Target, a Zn(2)-C6 fungal-type domain-containing protein from Agaricomycetes incertae sedis: MLGYVGYDPRLEEVIVAHQGTDTSKLLPLLTDGDIILEPLNRKLFPGLDWRIAVHSGFAGTQARSAPGVLAAVQKAITKHKAKKVTVTGHSLGAAIGLLDAVFLPLHIPNITTRFVGYGLPRVGNQHFADHVDAAAALAVTHISNKKDVVPILPGRFLGFHHPSGEVHIDEPGAWLACPGQDNPSAKCTVGDVRNVFVGNGTDHDGPYDGIEMGCSS

Starting nanobody binder, numbered sequentially along its chain: QVQLQESGGGLVQAGGSLRLSCAASGRTSDIFTIGWFRQAPGTEREFVAAIMWGYGETYYADSVKGRFTISIDKAKNTVYLQMNSLKPEDTAVYYCAAIDYRNKDLKFDYWGQGTQVTVSS

This is the structural model for those sequences.
Amino acid sequence: MLGYVGYDPRLEEVIVAHQGTDTSKLLPLLTDGDIILEPLNRKLFPGLDWRIAVHSGFAGTQARSAPGVLAAVQKAITKHKAKKVTVTGHSLGAAIGLLDAVFLPLHIPNITTRFVGYGLPRVGNQHFADHVDAAAALAVTHISNKKDVVPILPGRFLGFHHPSGEVHIDEPGAWLACPGQDNPSAKCTVGDVRNVFVGNGTDHDGPYDGIEMGCSS
Amino acid sequence: QVQLQESGGGLVQAGGSLRLSCAASGRTSDIFTIGWFRQAPGTEREFVAAIMWGYGETYYADSVKGRFTISIDKAKNTVYLQMNSLKPEDTAVYYCAAIDYRNKDLKFDYWGQGTQVTVSS
Repeated sequence: MLGYVGYDPRLEEVIVAHQGTDTSKLLPLLTDGDIILEPLNRKLFPGLDWRIAVHSGFAGTQARSAPGVLAAVQKAITKHKAKKVTVTGHSLGAAIGLLDAVFLPLHIPNITTRFVGYGLPRVGNQHFADHVDAAAALAVTHISNKKDVVPILPGRFLGFHHPSGEVHIDEPGAWLACPGQDNPSAKCTVGDVRNVFVGNGTDHDGPYDGIEMGCSS
Repeated sequence: QVQLQESGGGLVQAGGSLRLSCAASGRTSDIFTIGWFRQAPGTEREFVAAIMWGYGETYYADSVKGRFTISIDKAKNTVYLQMNSLKPEDTAVYYCAAIDYRNKDLKFDYWGQGTQVTVSS
């Protein structure tokens, strides 16, 4: 929804950051009885496998911001001669950010993109997750915290899957690498949060390395 | 706020069946999950089954898998627990409970008054 585009001179990268939303506003989108996996917009995502489909709400939200984000990133790349873009976000912002991270290299030649998402819900189907994993110009990390329920939603039985790159924070606060997609280990979000009733929505906001995120009122 | 009212409890012989109902009222658009819990005298309250209000994903305790089925009729704002192949061990007060989207803890904060289920041997 709200985004920021800037340049980090130490990293020599353009930074795209997407603000999250309150858990109470995100969860209805992830649990709607009419959740639809929607094929990617061919103008925003040219040349990708037609079987790729993503959450229709996330697709719509990304589409509304895509022209502005693209223009801002292009300006920053040109001004600073940058070749690297980092996209980051929390919650809904992570979902939109992942879509932007796939989108940007398709429209801006010769860039590489790194995505770091916090509290990332599942965004798309198996074909989407496989595309993300196979994309040479894209590196994905998504951090799941303790008993946060958001990363296990929407459920896999609805056809939703995570890309690889999970890092799970356990109860003591250790950051654990979780190889593969939707790793079922008890040390990773799928095994740690076996269902929504054992989850904890306050873990969605952090802490992530001692830092709390999200908009609390 | 959400109000919950259980019904359908009673006495049944082992091997029999019973269907519990949980009628939800109030701000039902805020419901994330409805669950059933049970408590026998002198024991801790234990999870039985839960259903997500939206797309109806279900969860079951191991002790009831294959025997109990949770379902939802959203037109009536009612969640059902169909209990088959009942055993004396299933004797308890059964409570329905709800998780509200606005509670960031996502804990079961709304509880019904309970309905007694007694399974005779």

All structures and binding changes here are computed predictions, not measurements.

## Design 1: positions 33, 59 and 105

How does T33→I + Y59→L + D105→N compare with the starting binder in predicted affinity? It outperforms it and becomes the working design.

In CDR1, I33 packs against target F197, where threonine only grazed target V196. In CDR2, L59 also meets F197, replacing tyrosine's contacts with target N195 and V196. CDR3 position 105 stays peripheral. Two aliphatic side chains plausibly suit the aromatic ring, but neighbouring contacts shift too, and no single change can be credited.

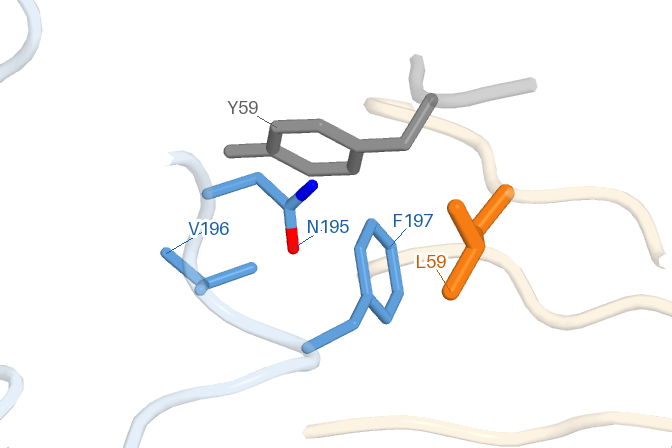
Y59→L beside target N195, V196 and F197, with the old side chain gray, the new one orange and target residues blue. The close-ups each come from a single predicted structure, whose polar contacts are dashed; the text follows the consensus of the predictions, so the two can differ.

## Design 2: positions 32, 33 and 55

If we make F32→L + I33→V + Y55→D, do we lose affinity? Yes, predicted affinity falls sharply.

In the working design, F32 brushes the target, I33 meets target F197, and Y55 in CDR2 lies against target T31, F157 and L158. The variant cannot be placed reliably. Smaller side chains and a charge beside a largely nonpolar patch could each contribute.

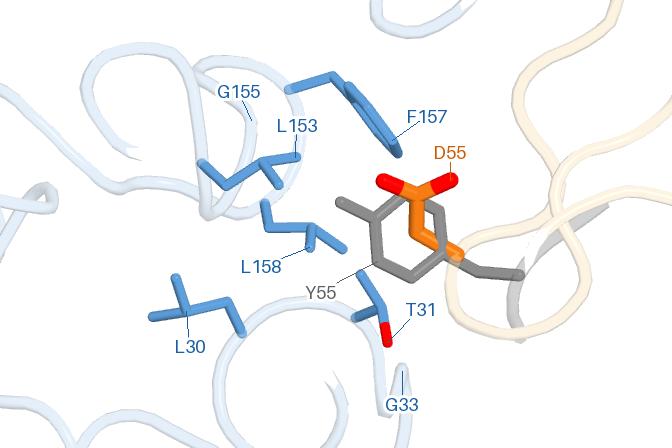
Y55→D near target T31, F157 and L158.

## Design 3: phenylalanine at 55

If Y55→F were made, would binding suffer? Yes, modelled binding would suffer badly.

The change keeps the ring that meets target T31, F157 and L158 and removes only its hydroxyl, yet no dependable binding arrangement emerges. This suggests that tyrosine's polar tip matters here.

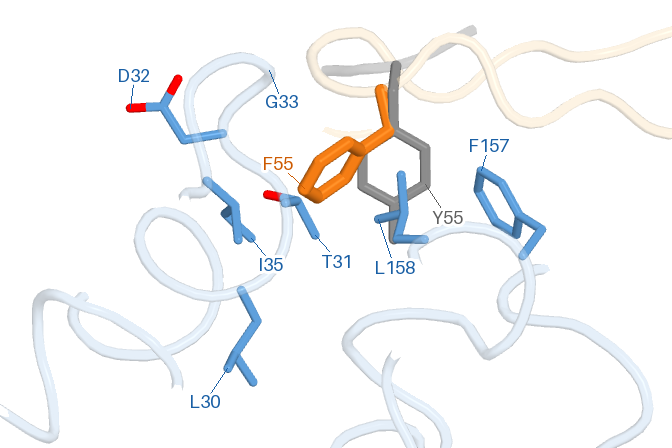
Y55→F near target T31, I35, F157 and L158.

## Design 4: arginine at 55

How does Y55→R compare with the working design? Its predicted affinity falls short.

Arginine offers a flexible, charged chain where tyrosine's ring rested against target F157 and L158. It costs less than phenylalanine, perhaps because it can still donate hydrogen bonds, but its placement is too uncertain to tell.

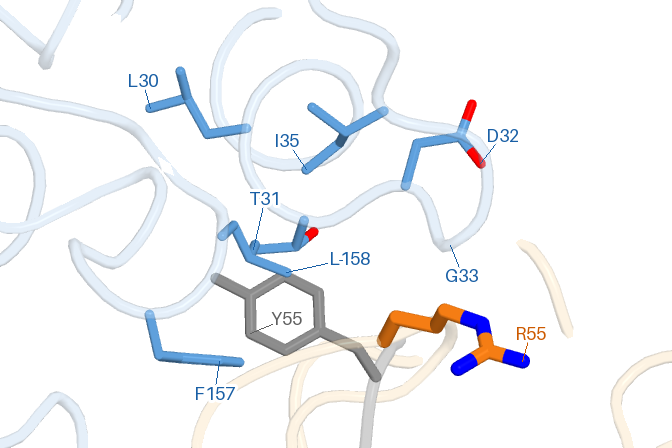
Y55→R near target T31, D32, F157 and L158.

## Design 5: methionine at 59

Does L59→M cost us affinity? Yes, computed affinity drops.

Leucine sits against target F197, whereas methionine's contacts cannot be assigned with confidence. Both are hydrophobic, so leucine's compact, branched shape may be the better fit.

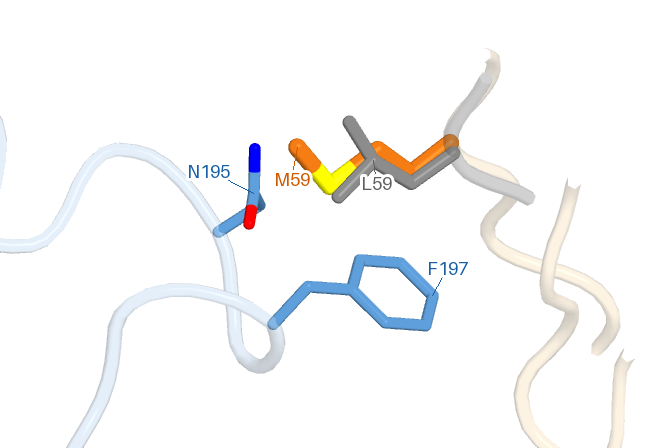
L59→M beside target N195 and F197.

## Design 6: glutamate at 54

Would binding suffer with G54→E? Yes, it is predicted to weaken greatly.

G54 in CDR2 lightly touches target T31 and G33, and the variant yields no trustworthy complex. Glutamate may crowd this spot, repel nearby target D32, or disfavor a loop shape that glycine allows.

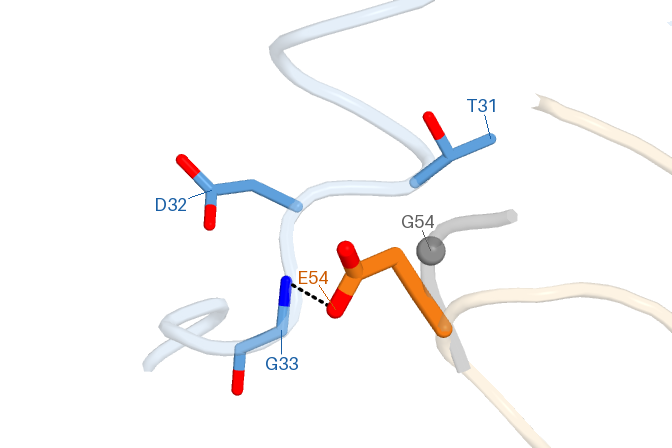
G54→E beside target T31, D32 and G33.

## Design 7: tyrosine at 108

How does F108→Y measure up against the working design? It far surpasses it in predicted affinity, and the change is carried forward.

Neither residue at this CDR3 position holds a steady contact with the target, although binder L106 gains packing against target V149. The hydroxyl might help organize the loop, but the contacts do not explain so large a gain.

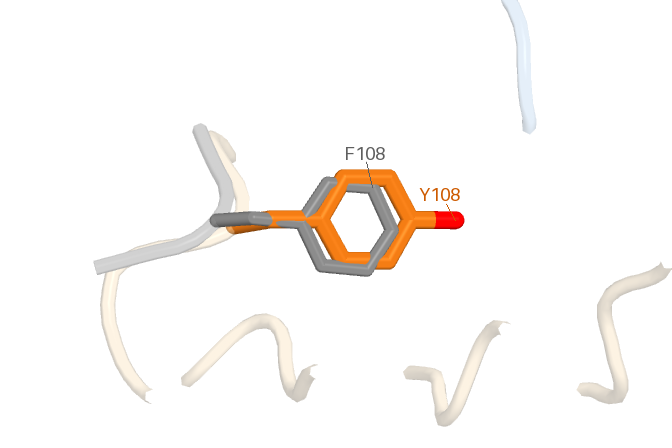
F108→Y, with no target residue close enough to be drawn.

## Design 8: positions 33, 51 and 101

If we make I33→K + I51→W + Y101→W, is affinity lost? Yes, the predicted loss is large.

Beforehand, I33 rests on target F197 and I51 skims it, while Y101 in CDR3 packs against target L27 and P28 and hydrogen-bonds to target T31. The new contacts are uncertain. Lysine brings charge to a nonpolar contact, and either tryptophan may be too bulky, but these effects cannot be separated.

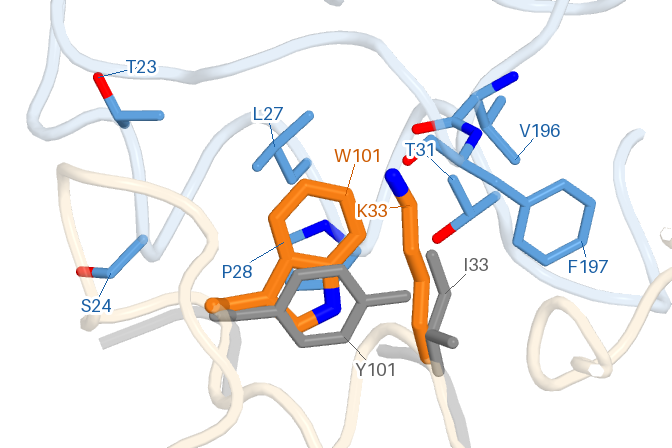
Y101→W and I33→K, laid onto the earlier design's pose, near target L27, P28, T31 and F197.

## Design 9: phenylalanine at 106

If L106→F were made, would binding suffer? No, modelled binding would improve, and this becomes the working design.

In CDR3, phenylalanine keeps leucine's contacts with target L27, V149, N200 and G201 and adds G199. Its broad ring probably covers this glycine-rich stretch more fully. Elsewhere, binder Y55 gains a backbone hydrogen bond with target T31 and binder K104 settles against target G201, while binder F32 loses its packing on T31.

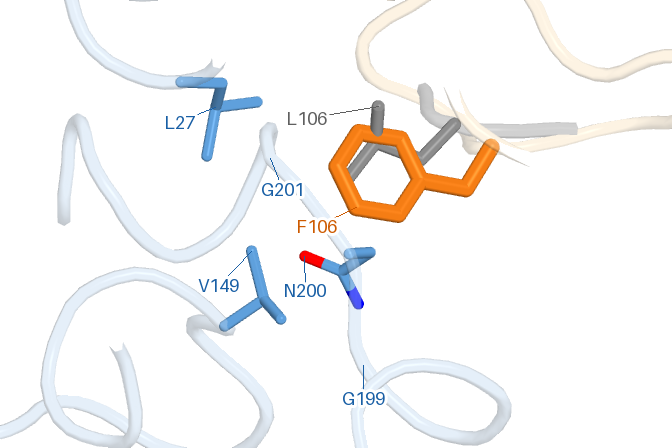
L106→F among target L27, V149, G199, N200 and G201.

## Design 10: positions 33, 101 and 106

Where does I33→T + Y101→I + F106→L stand against the working design? It falls far short in predicted affinity.

T33 still meets target F197. I101 keeps target L27 and P28 but loses the hydrogen bond to target T31, and L106 packs against only target V149 and N200. Binder Y55 also loses its backbone bond to T31. These losses probably add up.

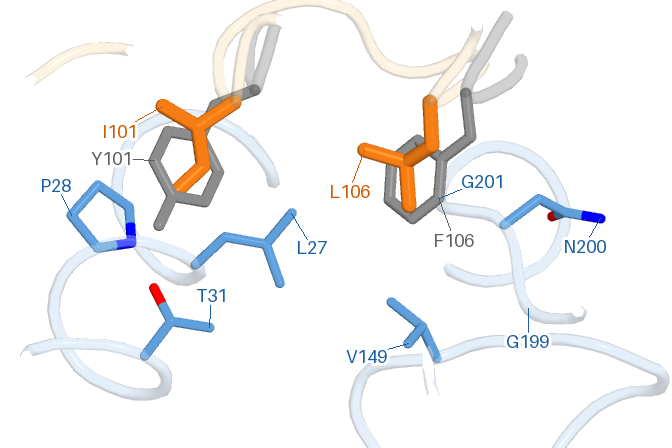
F106→L and Y101→I near target L27, P28, T31, V149 and N200.

## Design 11: leucine at 101

Do we lose affinity with Y101→L alone? Yes, computed affinity falls.

Leucine preserves the packing against target L27 and P28, but its side chain cannot hydrogen-bond to target T31. Binder Y55 also loses a hydrogen bond to the backbone of target G155. Nonpolar contact alone seems unable to replace tyrosine here.

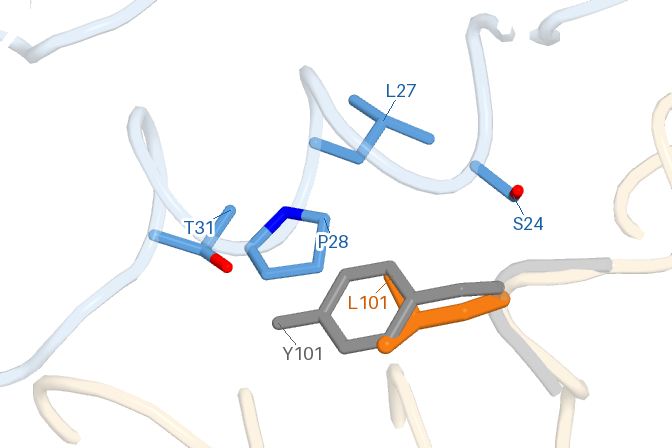
Y101→L beside target S24, L27, P28 and T31.

## Design 12: positions 54, 101 and 106

Would G54→V + Y101→H + F106→Q harm binding? Yes, predicted binding would suffer severely.

No reliable complex is available to show why. Valine adds bulk near target T31 and G33, histidine shortens the side chain that reached T31, and glutamine replaces the ring against target L27 and V149 with a polar amide. Any of these could contribute.

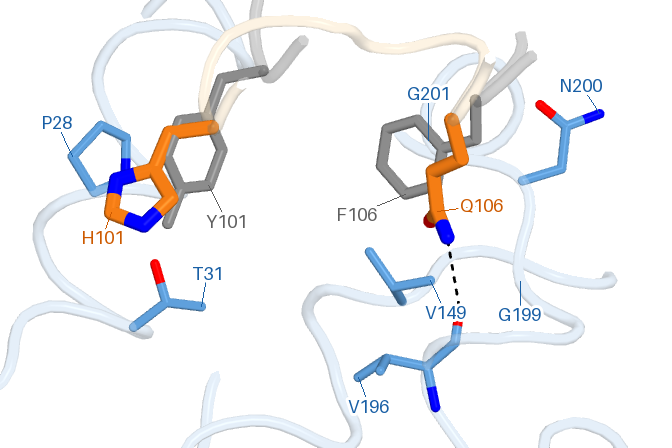
F106→Q and Y101→H near target P28, T31, V149 and N200.

## Design 13: glutamine at 104

How does K104→Q compare in predicted affinity? It closely matches the working design, which keeps its lysine.

Glutamine in this CDR3 position gives up the salt bridge to target D205 and the packing and backbone bond with target T202. It retains both kinds of contact with target G201 and picks up target T23. Either the salt bridge contributes little or the new contact compensates.

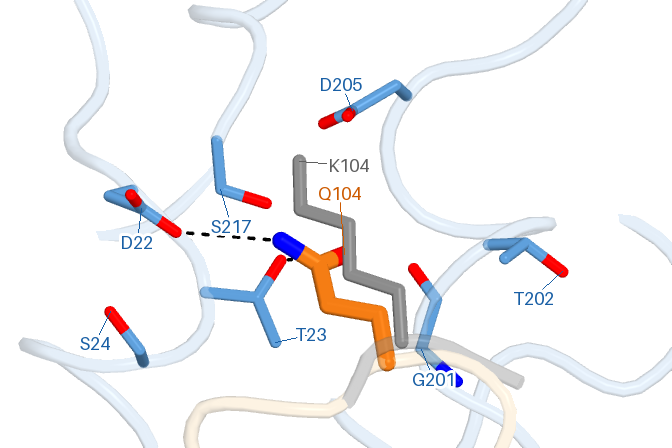
K104→Q near target T23, G201, T202 and D205.

## Design 14: proline at 55

If we make Y55→P, do we lose affinity? Yes, it is expected to fall.

Tyrosine packs against target T31, I35, F157 and L158 and hydrogen-bonds to the backbones of target T31 and G155. Proline, lacking an aromatic ring, hydroxyl and backbone NH, meets target D32 and G33 instead. Binder E57 gains contacts with target N195 and V196, which may soften the loss.

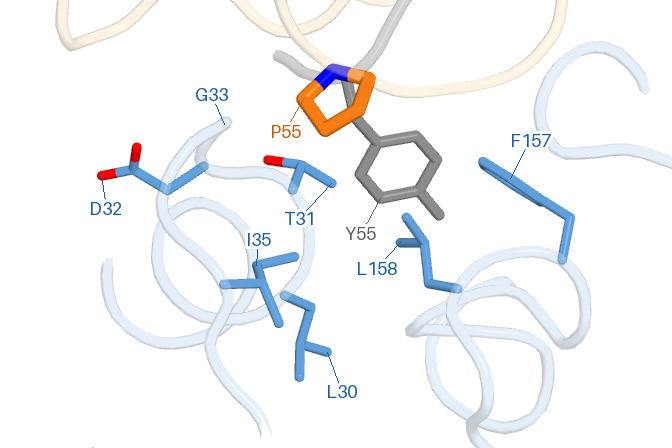
Y55→P near target T31, D32, G33 and F157.

## Design 15: lysine at 57

If E57→K were made, would binding suffer? Yes, modelled binding would weaken greatly.

Glutamate in this CDR2 position only skirts target F157 and N195 through F197. Lysine packs against F157 and binder M52 reaches F197, but binder Y55 loses both hydrogen bonds and its contact with target I35. The charge reversal may unsettle the loop, trading valuable contacts for lesser ones.

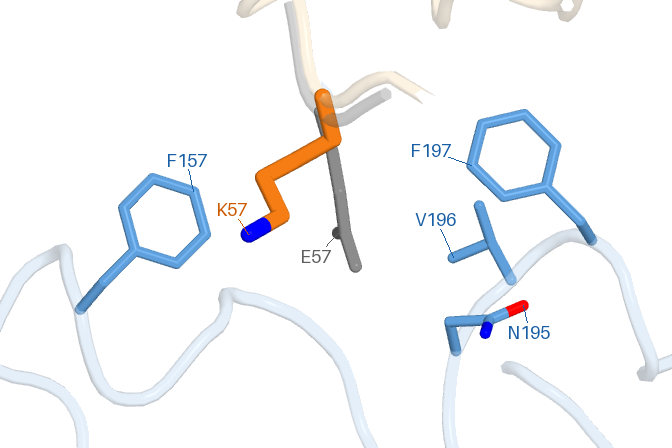
E57→K near target F157, N195, V196 and F197.

## What the predictions favor

The best overall is design 9, carrying T33→I + Y59→L + D105→N + L106→F + F108→Y: QVQLQESGGGLVQAGGSLRLSCAASGRTSDIFIIGWFRQAPGTEREFVAAIMWGYGETLYADSVKGRFTISIDKAKNTVYLQMNSLKPEDTAVYYCAAIDYRNKNFKYDYWGQGTQVTVSS

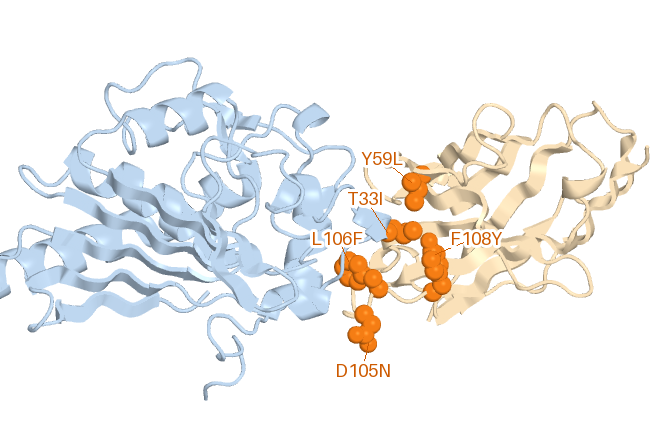
The final complex, with the target pale blue, the binder pale orange and side chains that differ from the start as orange spheres.

Its predicted binding is far better than the starting binder's, with moderate confidence in the modelled interface.

The predictions favor hydrophobic cover for target V196 and F197, supplied by binder F32, I33, A50, M52 and L59, and phenylalanine over leucine at binder position 106. They favor tyrosines at 55 and 101, which combine packing with hydrogen bonds around target T31, and at 108, where the benefit appears indirect. Position 104 accepts lysine or glutamine, both keeping a backbone bond to target G201.

They disfavor every tested replacement of binder Y55 or Y101, as well as glutamate at 54, lysine at 57 and methionine at 59. Even residues with little direct contact, such as binder G54 and E57, can be costly to change.